# Minibinder variants against a bacterial Pleckstrin homology domain-containing protein

The target was a bacterial Pleckstrin homology domain-containing protein from Bacillota.

Target sequence: MNKYYASTKEEIINKSLNLLTRIHIKHLFTHQGEIQITDKSIILKDWKTIEWNDIKKVDMENDEIVSSKMFATQSRLFFMKSSKPIRLILNNNEVIYLYVNWNFATGLSDNKKIYERIKNN

Starting minibinder sequence: GSEATLEALYGKATPKELPGLLELFTEGIQDLIAKRNFEALERFVRGRAMVAKILARRFKPEIIRFLERVLRILEPHRGKAYDAARDIKKEVAN

This is the structural model for those sequences.
């Protein structure tokens, strides 16, 4: 099962921050559940379905709101770098941040794999 | 560097935040055990040595009790992660 964490930019900006929201995506991001990617859409179960035609742009870039550096405050010299978020910019200019199969202990995720799948549609 | 960044973040931990933080560390350990990723498990535990020391400045009894719990979790999987946790507990107790 592929587990996602996702939030809109607005949801994160409006969230009260504390130690837990700064170190773990499950506390910072509002939505989580199963992700399915079909020929027509990205299904974020328990939240929303995003059709391919709704997506203006997709990238994997840190920004001032969500950054792999959140995990860097817990980084070890012995770890690989934390994964960058997938950013889905929708036609209405809403920004959705997405992580898939993110692991707190290692900072790794399937984001690169999922990004490539989204980008190639 | 990284020590200063860890101090800035964890040095400000509140008593209210501490139980949730320790539960996140426990979940991370248990996940790596379940995946049988013992190399990452050692790295995870060993890399939290500085975090444990920072937190122990204000929460020493809580951190020692937590490390005792970690040792119990790691006991069936004796190895480098267990040794690291034992060493961290010894250092925190001093």
């Amino acid at each position: 099962m592929n587990k996602y964490y996702a939030s809109t930019k607005e949801e994160i900006i409006n969230k009260s921050l504390n130690l837990l929201t700064r170190i773990h995506i499950k506390h910072l991001f509002t939505h989580q559940g199963e992700i399915q990617i079909t020929d027509k859409s990205i299904i974020l179960k328990d939240w929303k379905t995003i059709e391919w035609n709704d997506i203006k742009k997709v990238d994997m870039e840190n920004d001032e709101i969500v950054s792999s550096k959140m995990f860097a405050t817990q980084s070890r010299l012995f770890f690989m770098k934390s994964s960058k978020p997938i950013r889905l910019i929708l036609n209405n200019n809403e920004v959705i941040y997405l992580y898939v199969n993110w692991n707190f202990a290692t900072g790794l995720s399937d984001n690169k794999k999922i990004y490539e799948r989204i980008k190639n549609n | 560097g990284s020590e200063a960044t860890l101090e800035a973040l964890y040095g400000k931990a509140t008593p209210k935040e501490l139980p949730g933080l320790l539960e996140l560390f426990t979940e991370g350990i248990q996940d790596l055990i379940a995946k049988r990723n013992f190399e990452a498990l050692e790295r995870f535990v060993r890399g939290r040595a500085m975090v444990a020391k920072i937190l122990a400045r204000r929460f020493k009894p809580e951190i020692i009790r937590f490390l005792e719990r970690v040792l119990r979790i790691l006991e069936p999987h004796r190895g480098k992660a267990y040794d690291a946790a034992r060493d961290i507990k010894k250092e925190v107790a001093n």

Every structure and binding outcome below came from computation, and none was measured.

Variant 1. Y10N and E27Q were applied together to the starting design, which served as the first lead. Binder Tyr10, in helix 1, had rested against target Leu19, and Glu27, in helix 2, had formed a salt bridge with target Lys26. The predicted outcome, relative to the start, was a large loss of binding. The variant could not be placed reliably on the target. Losing a hydrophobic contact and a charge pair at once may have been responsible, but neither effect was isolated.

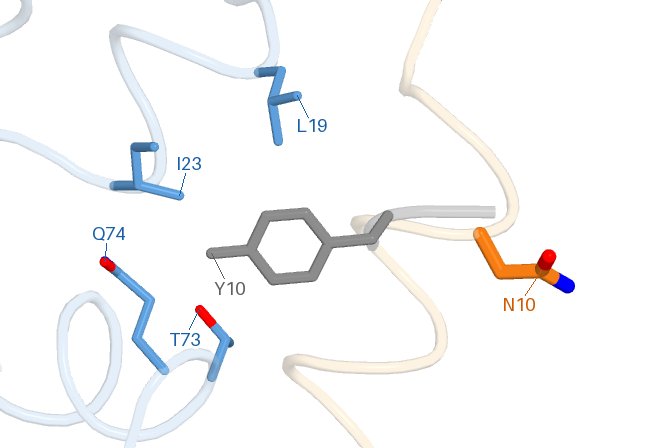
Y10N overlaid on the earlier design's pose, with the old side chain gray, the new one orange, and target Leu19, Ile23, Thr73 and Gln74 blue. Each close-up shows one of several predicted models, with close polar atoms joined by dashes; the description keeps to bonds found in a majority of the models.

Variant 2. E17T was paired with R48S. Binder Glu17, in helix 2, had lain against target Leu19 and hydrogen-bonded to its backbone, while Arg48, in helix 3, had grazed target Gln74 and Phe104. The pair was predicted to be affinity-neutral and was not kept. Thr17 only brushed target Leu19, Ser48 brushed target Leu77, and binder Tyr10 shifted from target Leu19 to Ile23. The backbone hydrogen bond appeared dispensable in this setting.

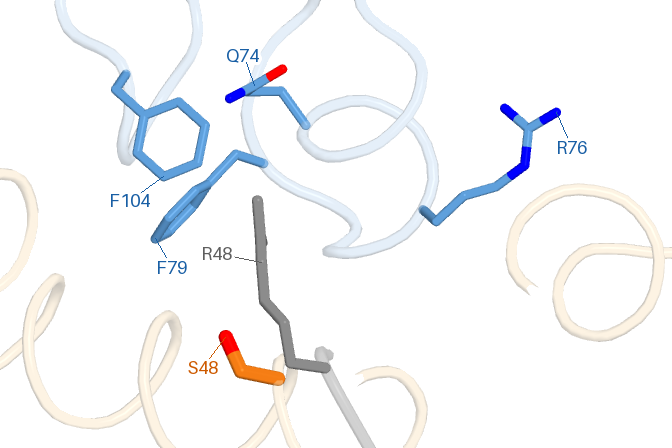
R48S with target Gln74, Arg76, Phe79 and Phe104.

Variant 3. E27V and R48G replaced the binder's salt-bridge partner for target Lys26 and the arginine that skimmed target Gln74 and Phe104. This variant was modelled to bind about as tightly as the current lead, which stayed in place. Neither new residue held a lasting contact, and binder Glu17 stopped packing against target Leu19. The Glu27 salt bridge therefore seemed to contribute little, making Y10N the likelier cause of the loss in variant 1.

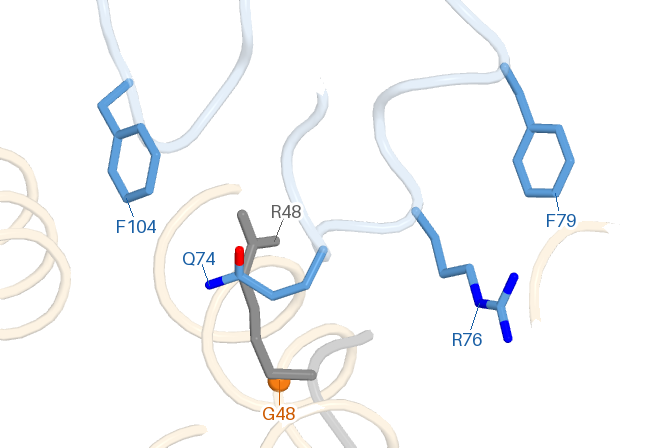
R48G with target Gln74, Arg76, Phe79 and Phe104.

Variant 4. L9M changed a helix 1 leucine that had sat against target Leu19, Arg22 and Thr73. By prediction, it probably made no difference to binding, and it was not carried forward. Met9 lay against target Ile23 and made a backbone hydrogen bond to target Arg22, while binder Arg48 gained a hydrogen bond to the backbone of target Gln74. The flexible, still hydrophobic methionine apparently traded one set of contacts for another of similar worth.

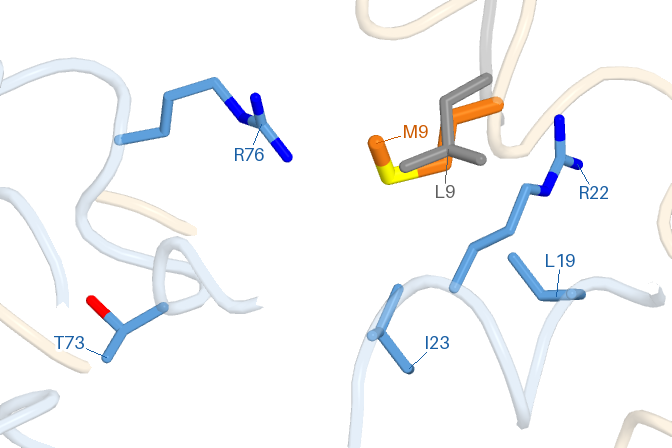
L9M with target Leu19, Arg22, Ile23, Thr73 and Arg76.

Variant 5. A13V enlarged a binder loop residue that had made only glancing contact with target Leu19. Against the current lead, the computed result was a loss of binding, so Ala13 was retained. No dependable bound arrangement emerged, leaving no contacts to explain the result. A branched side chain may have been awkward for the loop or for the space beside target Leu19.

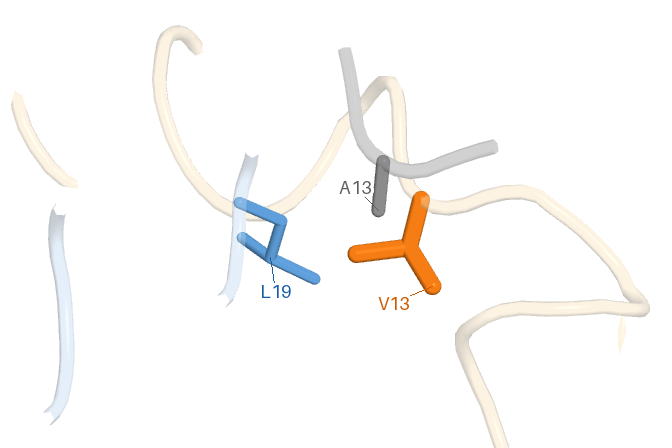
A13V with target Leu19.

Variant 6. G20E added a side chain in binder helix 2, where glycine had scarcely reached target Leu20. The substitution was predicted to be affinity-enhancing, and this variant became the current lead. Glu20 packed against target Leu20 and His27, formed a salt bridge with target Lys26 and hydrogen-bonded to His27. Binder Glu17 moved its packing from target Leu19 to Leu20, and binder Leu24 drew away from target His27. Glutamate likely suited the site because its carbon stem could cover the leucine while its carboxylate met the lysine and histidine. Replacing glycine may also have steadied the helix.

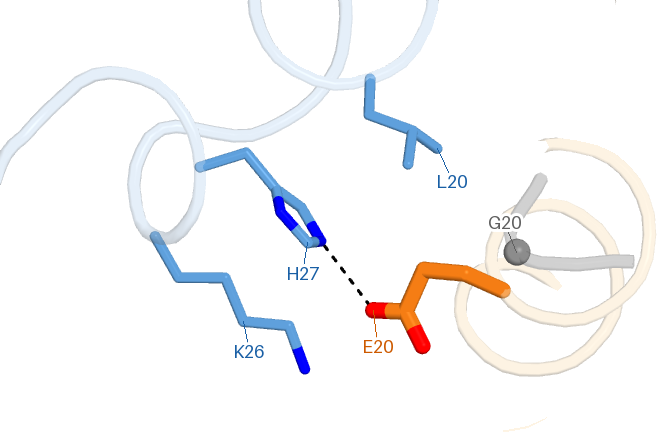
G20E with target Leu20, Lys26 and His27.

Variant 7. F44V and G47R both fell in binder helix 3. Phe44 had rested on target Phe104 and Ala105, whereas Gly47 had no consistent partner. The variant was expected to bind less tightly than the current lead and was dropped. Val44 barely reached target Ala105, and Arg47 lay against target Leu77. Binder Tyr10 gained target Ile23, but binder Leu21 lost target Leu19, and binder Leu24 lost target Ile23 and Lys26. Valine was plausibly too short to replace the ring, although Arg47 could have contributed.

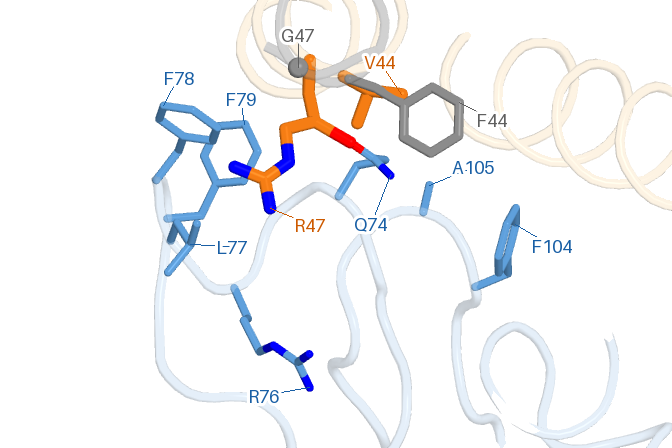
F44V and G47R with target residues including Leu77, Phe78, Phe104 and Ala105.

Variant 8. R43L and F44I altered neighbors in binder helix 3. In the current lead, Arg43 had leaned on target Leu77 and Phe78, and Phe44 on target Phe104 and Ala105. The pair probably impaired binding, according to the prediction, and was set aside. Leu43 found no stable contact. Ile44 touched target Gln74, Ser75, Phe79 and Ala105, and binder Glu17 regained its packing against target Leu19. As in variant 7, position 44 had lost target Phe104, suggesting that other contacts did not readily replace the aromatic pairing.

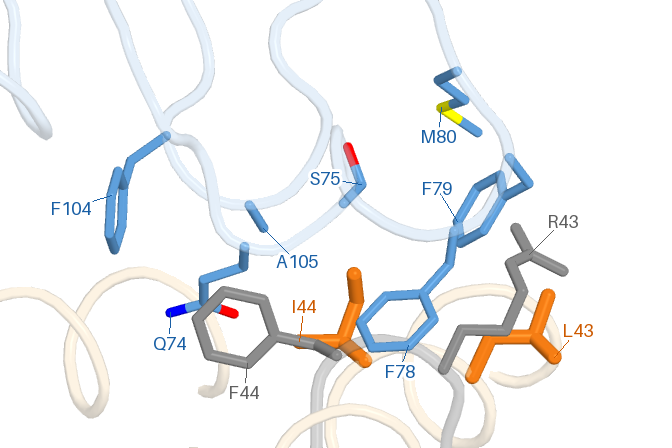
F44I and R43L with target residues including Gln74, Ser75, Phe78, Phe79, Phe104 and Ala105.

Variant 9. L24M was combined with R43I. Binder Leu24, in helix 2, had nestled among target Ile23, His24, Lys26 and Phe104, and Arg43 had contacted target Leu77 and Phe78. The predicted outcome was a wash, and the current lead was unchanged. Met24 kept the leucine's partners and added target His27, Ile43 kept the arginine's partners, and binder Leu21 lost target Leu19. Both substitutions seemed to be tolerated because they preserved the local packing.

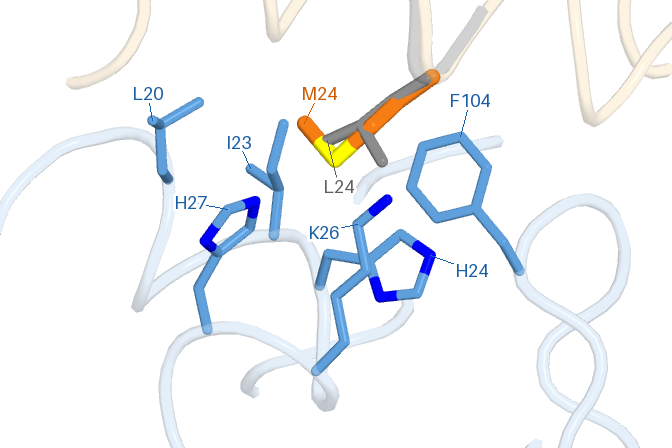
L24M with target Leu20, Ile23, His24, Lys26, His27 and Phe104.

Variant 10. F44R, on its own, replaced the binder ring that had covered target Phe104 and Ala105. It was computed to be strongly affinity-reducing, and Phe44 stayed. The variant had no trustworthy placement on the target. Burying a charge against a nonpolar patch is generally costly, and together with variants 7 and 8 this pointed to Phe44 as a hydrophobic anchor.

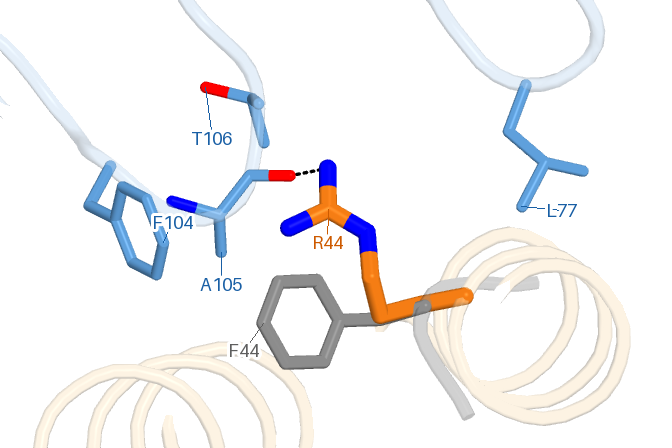
F44R with target Leu77, Phe104, Ala105 and Thr106.

Variant 11. S2R came with E20T. Binder Ser2, in the N-terminal loop, had made no regular contact, while Glu20 had engaged target Leu20, Lys26 and His27. The variant was predicted to bind less tightly than the current lead and was not kept. Arg2 settled against target Arg76 and Phe78, Thr20 retained only target Leu20, and binder Leu21 lost target Leu19. The missing salt bridge and hydrogen bond at position 20 were the likely cause, consistent with variant 6, though an effect of Arg2 could not be excluded.

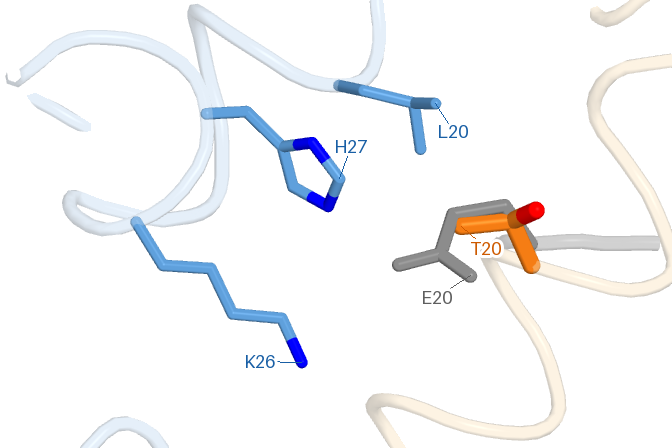
E20T with target Leu20, Lys26 and His27.

Variant 12. T5K changed a helix 1 threonine that had no persistent contact with the target. In the model, it probably left binding unchanged, and it was not adopted. Lys5 sat near the similarly charged target Arg76, and binder Leu21 again lost target Leu19. Any repulsion was apparently small, perhaps because water screened the charges.

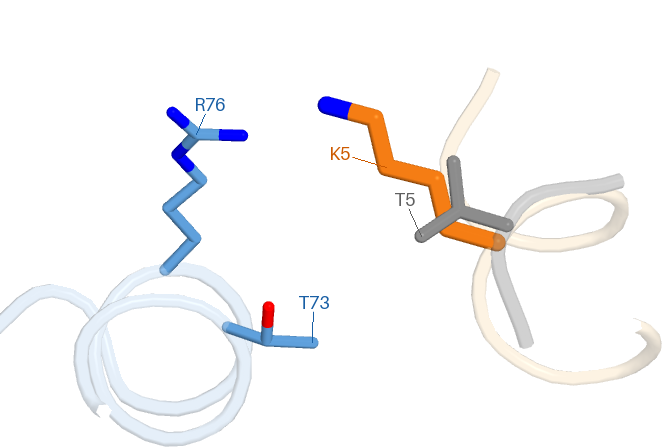
T5K with target Thr73 and Arg76.

Variant 13. R43A and G47P were made together in binder helix 3, where Arg43 had lain on target Leu77 and Phe78 and Gly47 had lacked a steady partner. Compared with the current lead, the predicted outcome was a gain in binding, and both substitutions were carried forward. Ala43 only grazed target Phe78, and Pro47 made no lasting contact. Binder Leu21 lost target Leu19, while binder Leu24 and Glu27 both lost target Lys26. The contacts did not explain the gain, which may have come from a change in backbone shape or rigidity.

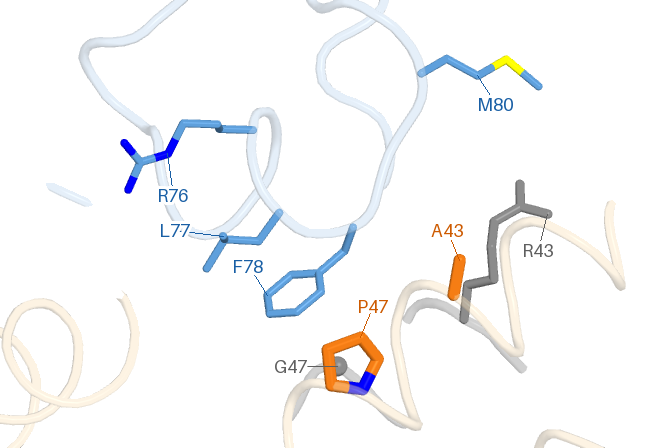
R43A and G47P with target Arg76, Leu77, Phe78 and Met80.

Variant 14. P47G restored glycine while leaving Ala43 in place. Binder Pro47 had held no consistent contact with the target. The reversal was predicted to be affinity-reducing, so proline remained. Gly47 had no steady partner either. Binder Leu24 and Glu27 recovered their contacts with target Lys26, and binder Leu21 lost target Ile23. This variant isolated a benefit from proline, possibly because it restricted a backbone that glycine left flexible. The restored Glu27 salt bridge did not compensate.

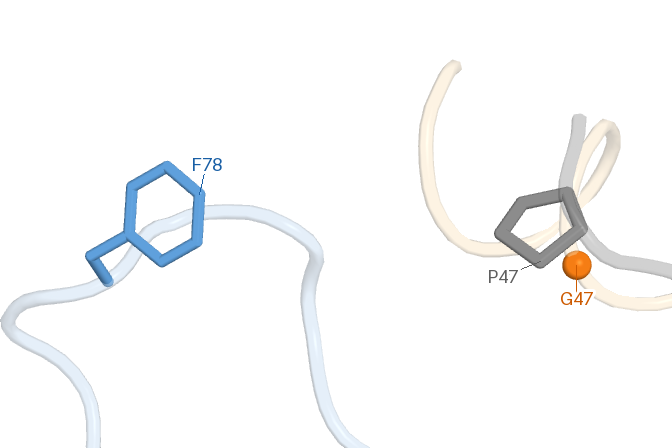
P47G with target Phe78.

Variant 15. L21P placed a proline in binder helix 2, where Leu21 had been touching target Ile23. The prediction was that it probably weakened binding, and it was discarded. Pro21 contacted target Leu19 and Ile23, and binder Phe25 also reached Ile23. However, binder Glu17 lost its hydrogen bond to the backbone of target Leu19 and its packing against target Leu20, and binder Glu20 no longer lay against target His27. Proline may have distorted the stretch of helix that positioned both glutamates.

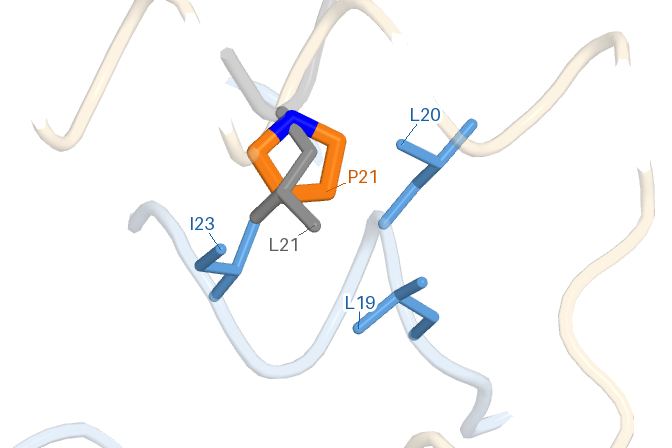
L21P with target Leu19, Leu20 and Ile23.

Variant 16. A43R and R48V changed two helix 3 residues at the fringe of the interface. Binder Ala43 had brushed target Phe78, and Arg48 had brushed target Thr73 and Gln74. The computed outcome was a gain in binding over the current lead, which this variant replaced. Neither Arg43 nor Val48 held a steady target contact, and binder Tyr10 took over from Leu21 in packing against target Ile23. The contacts offered no clear explanation, and neither substitution could be credited alone.

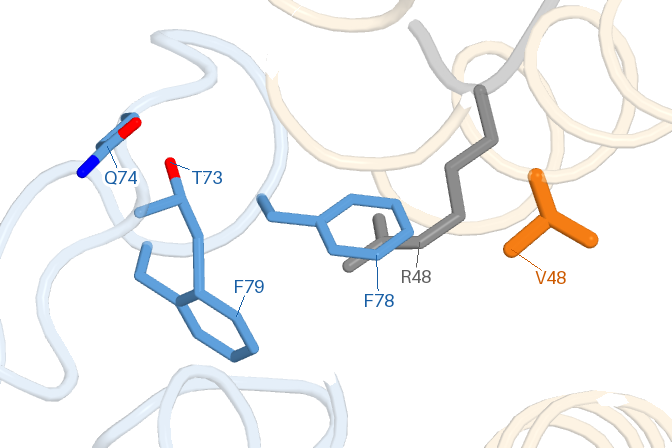
R48V with target Thr73, Gln74, Phe78 and Phe79.

Variant 17. G1S altered the binder's first residue, a loop glycine that had lightly touched target Arg76 and Leu77. It was predicted to be affinity-neutral and was not retained. Ser1 made no sustained contact, as would suit a mobile chain end with little part in the interface.

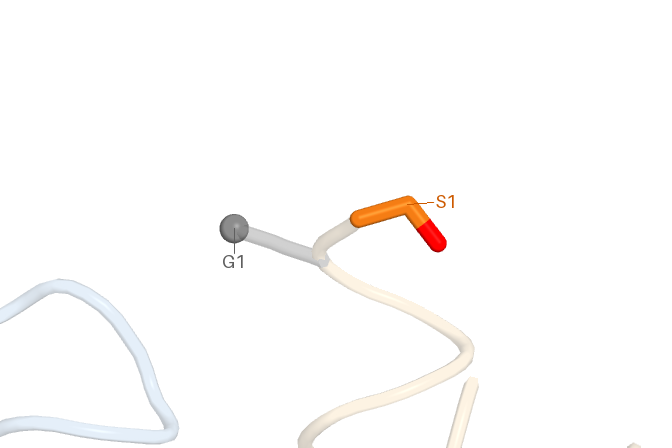
G1S with the old binder overlaid on the new pose and no target residue near enough to be drawn.

The best design overall was variant 16, which differed from the start by G20E, G47P and R48V. It was predicted to bind far better than the starting design, and its interface was modelled with confidence.

Final sequence: GSEATLEALYGKATPKELPELLELFTEGIQDLIAKRNFEALERFVRPVAMVAKILARRFKPEIIRFLERVLRILEPHRGKAYDAARDIKKEVAN

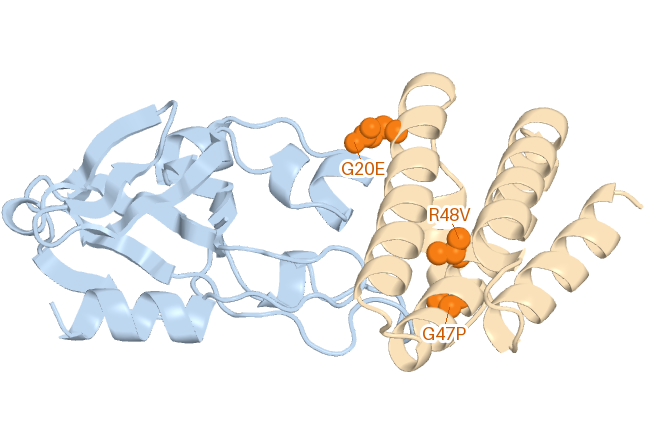
The whole final complex, with the target pale blue, the binder pale orange and the side chains that differ from the start as orange spheres.

The predictions favored a binder that covered two largely nonpolar areas of the target. At the target loop containing Phe104 and Ala105, they favored an aromatic ring at binder position 44, supported by hydrophobic Leu24, Phe25 and Leu32, with binder Asp31 hydrogen-bonding to target Asn103. Binder positions 25, 31 and 32 were never varied, so their roles rested on modelled contacts alone. On the target helix, Leu19 and Ile23 were covered by binder Leu9 and Tyr10. Methionine was tolerated at binder positions 9 and 24.

Among polar contacts, the predictions most clearly favored glutamate at binder position 20, long enough to lie across target Leu20 and reach Lys26 and His27. Binder Glu17 and Glu27 appeared more replaceable. In helix 3, proline was preferred to glycine at position 47, and in the final complex it rested against target Leu77 and Phe78. Binder Val48 was favored in combination with Arg43. The changes to avoid, by these predictions, were a charge in place of binder Phe44, valine at position 13 and proline at position 21. Smaller aliphatic residues at 44, threonine at 20 and asparagine at 10 also looked unfavorable, although each was seen only alongside another substitution.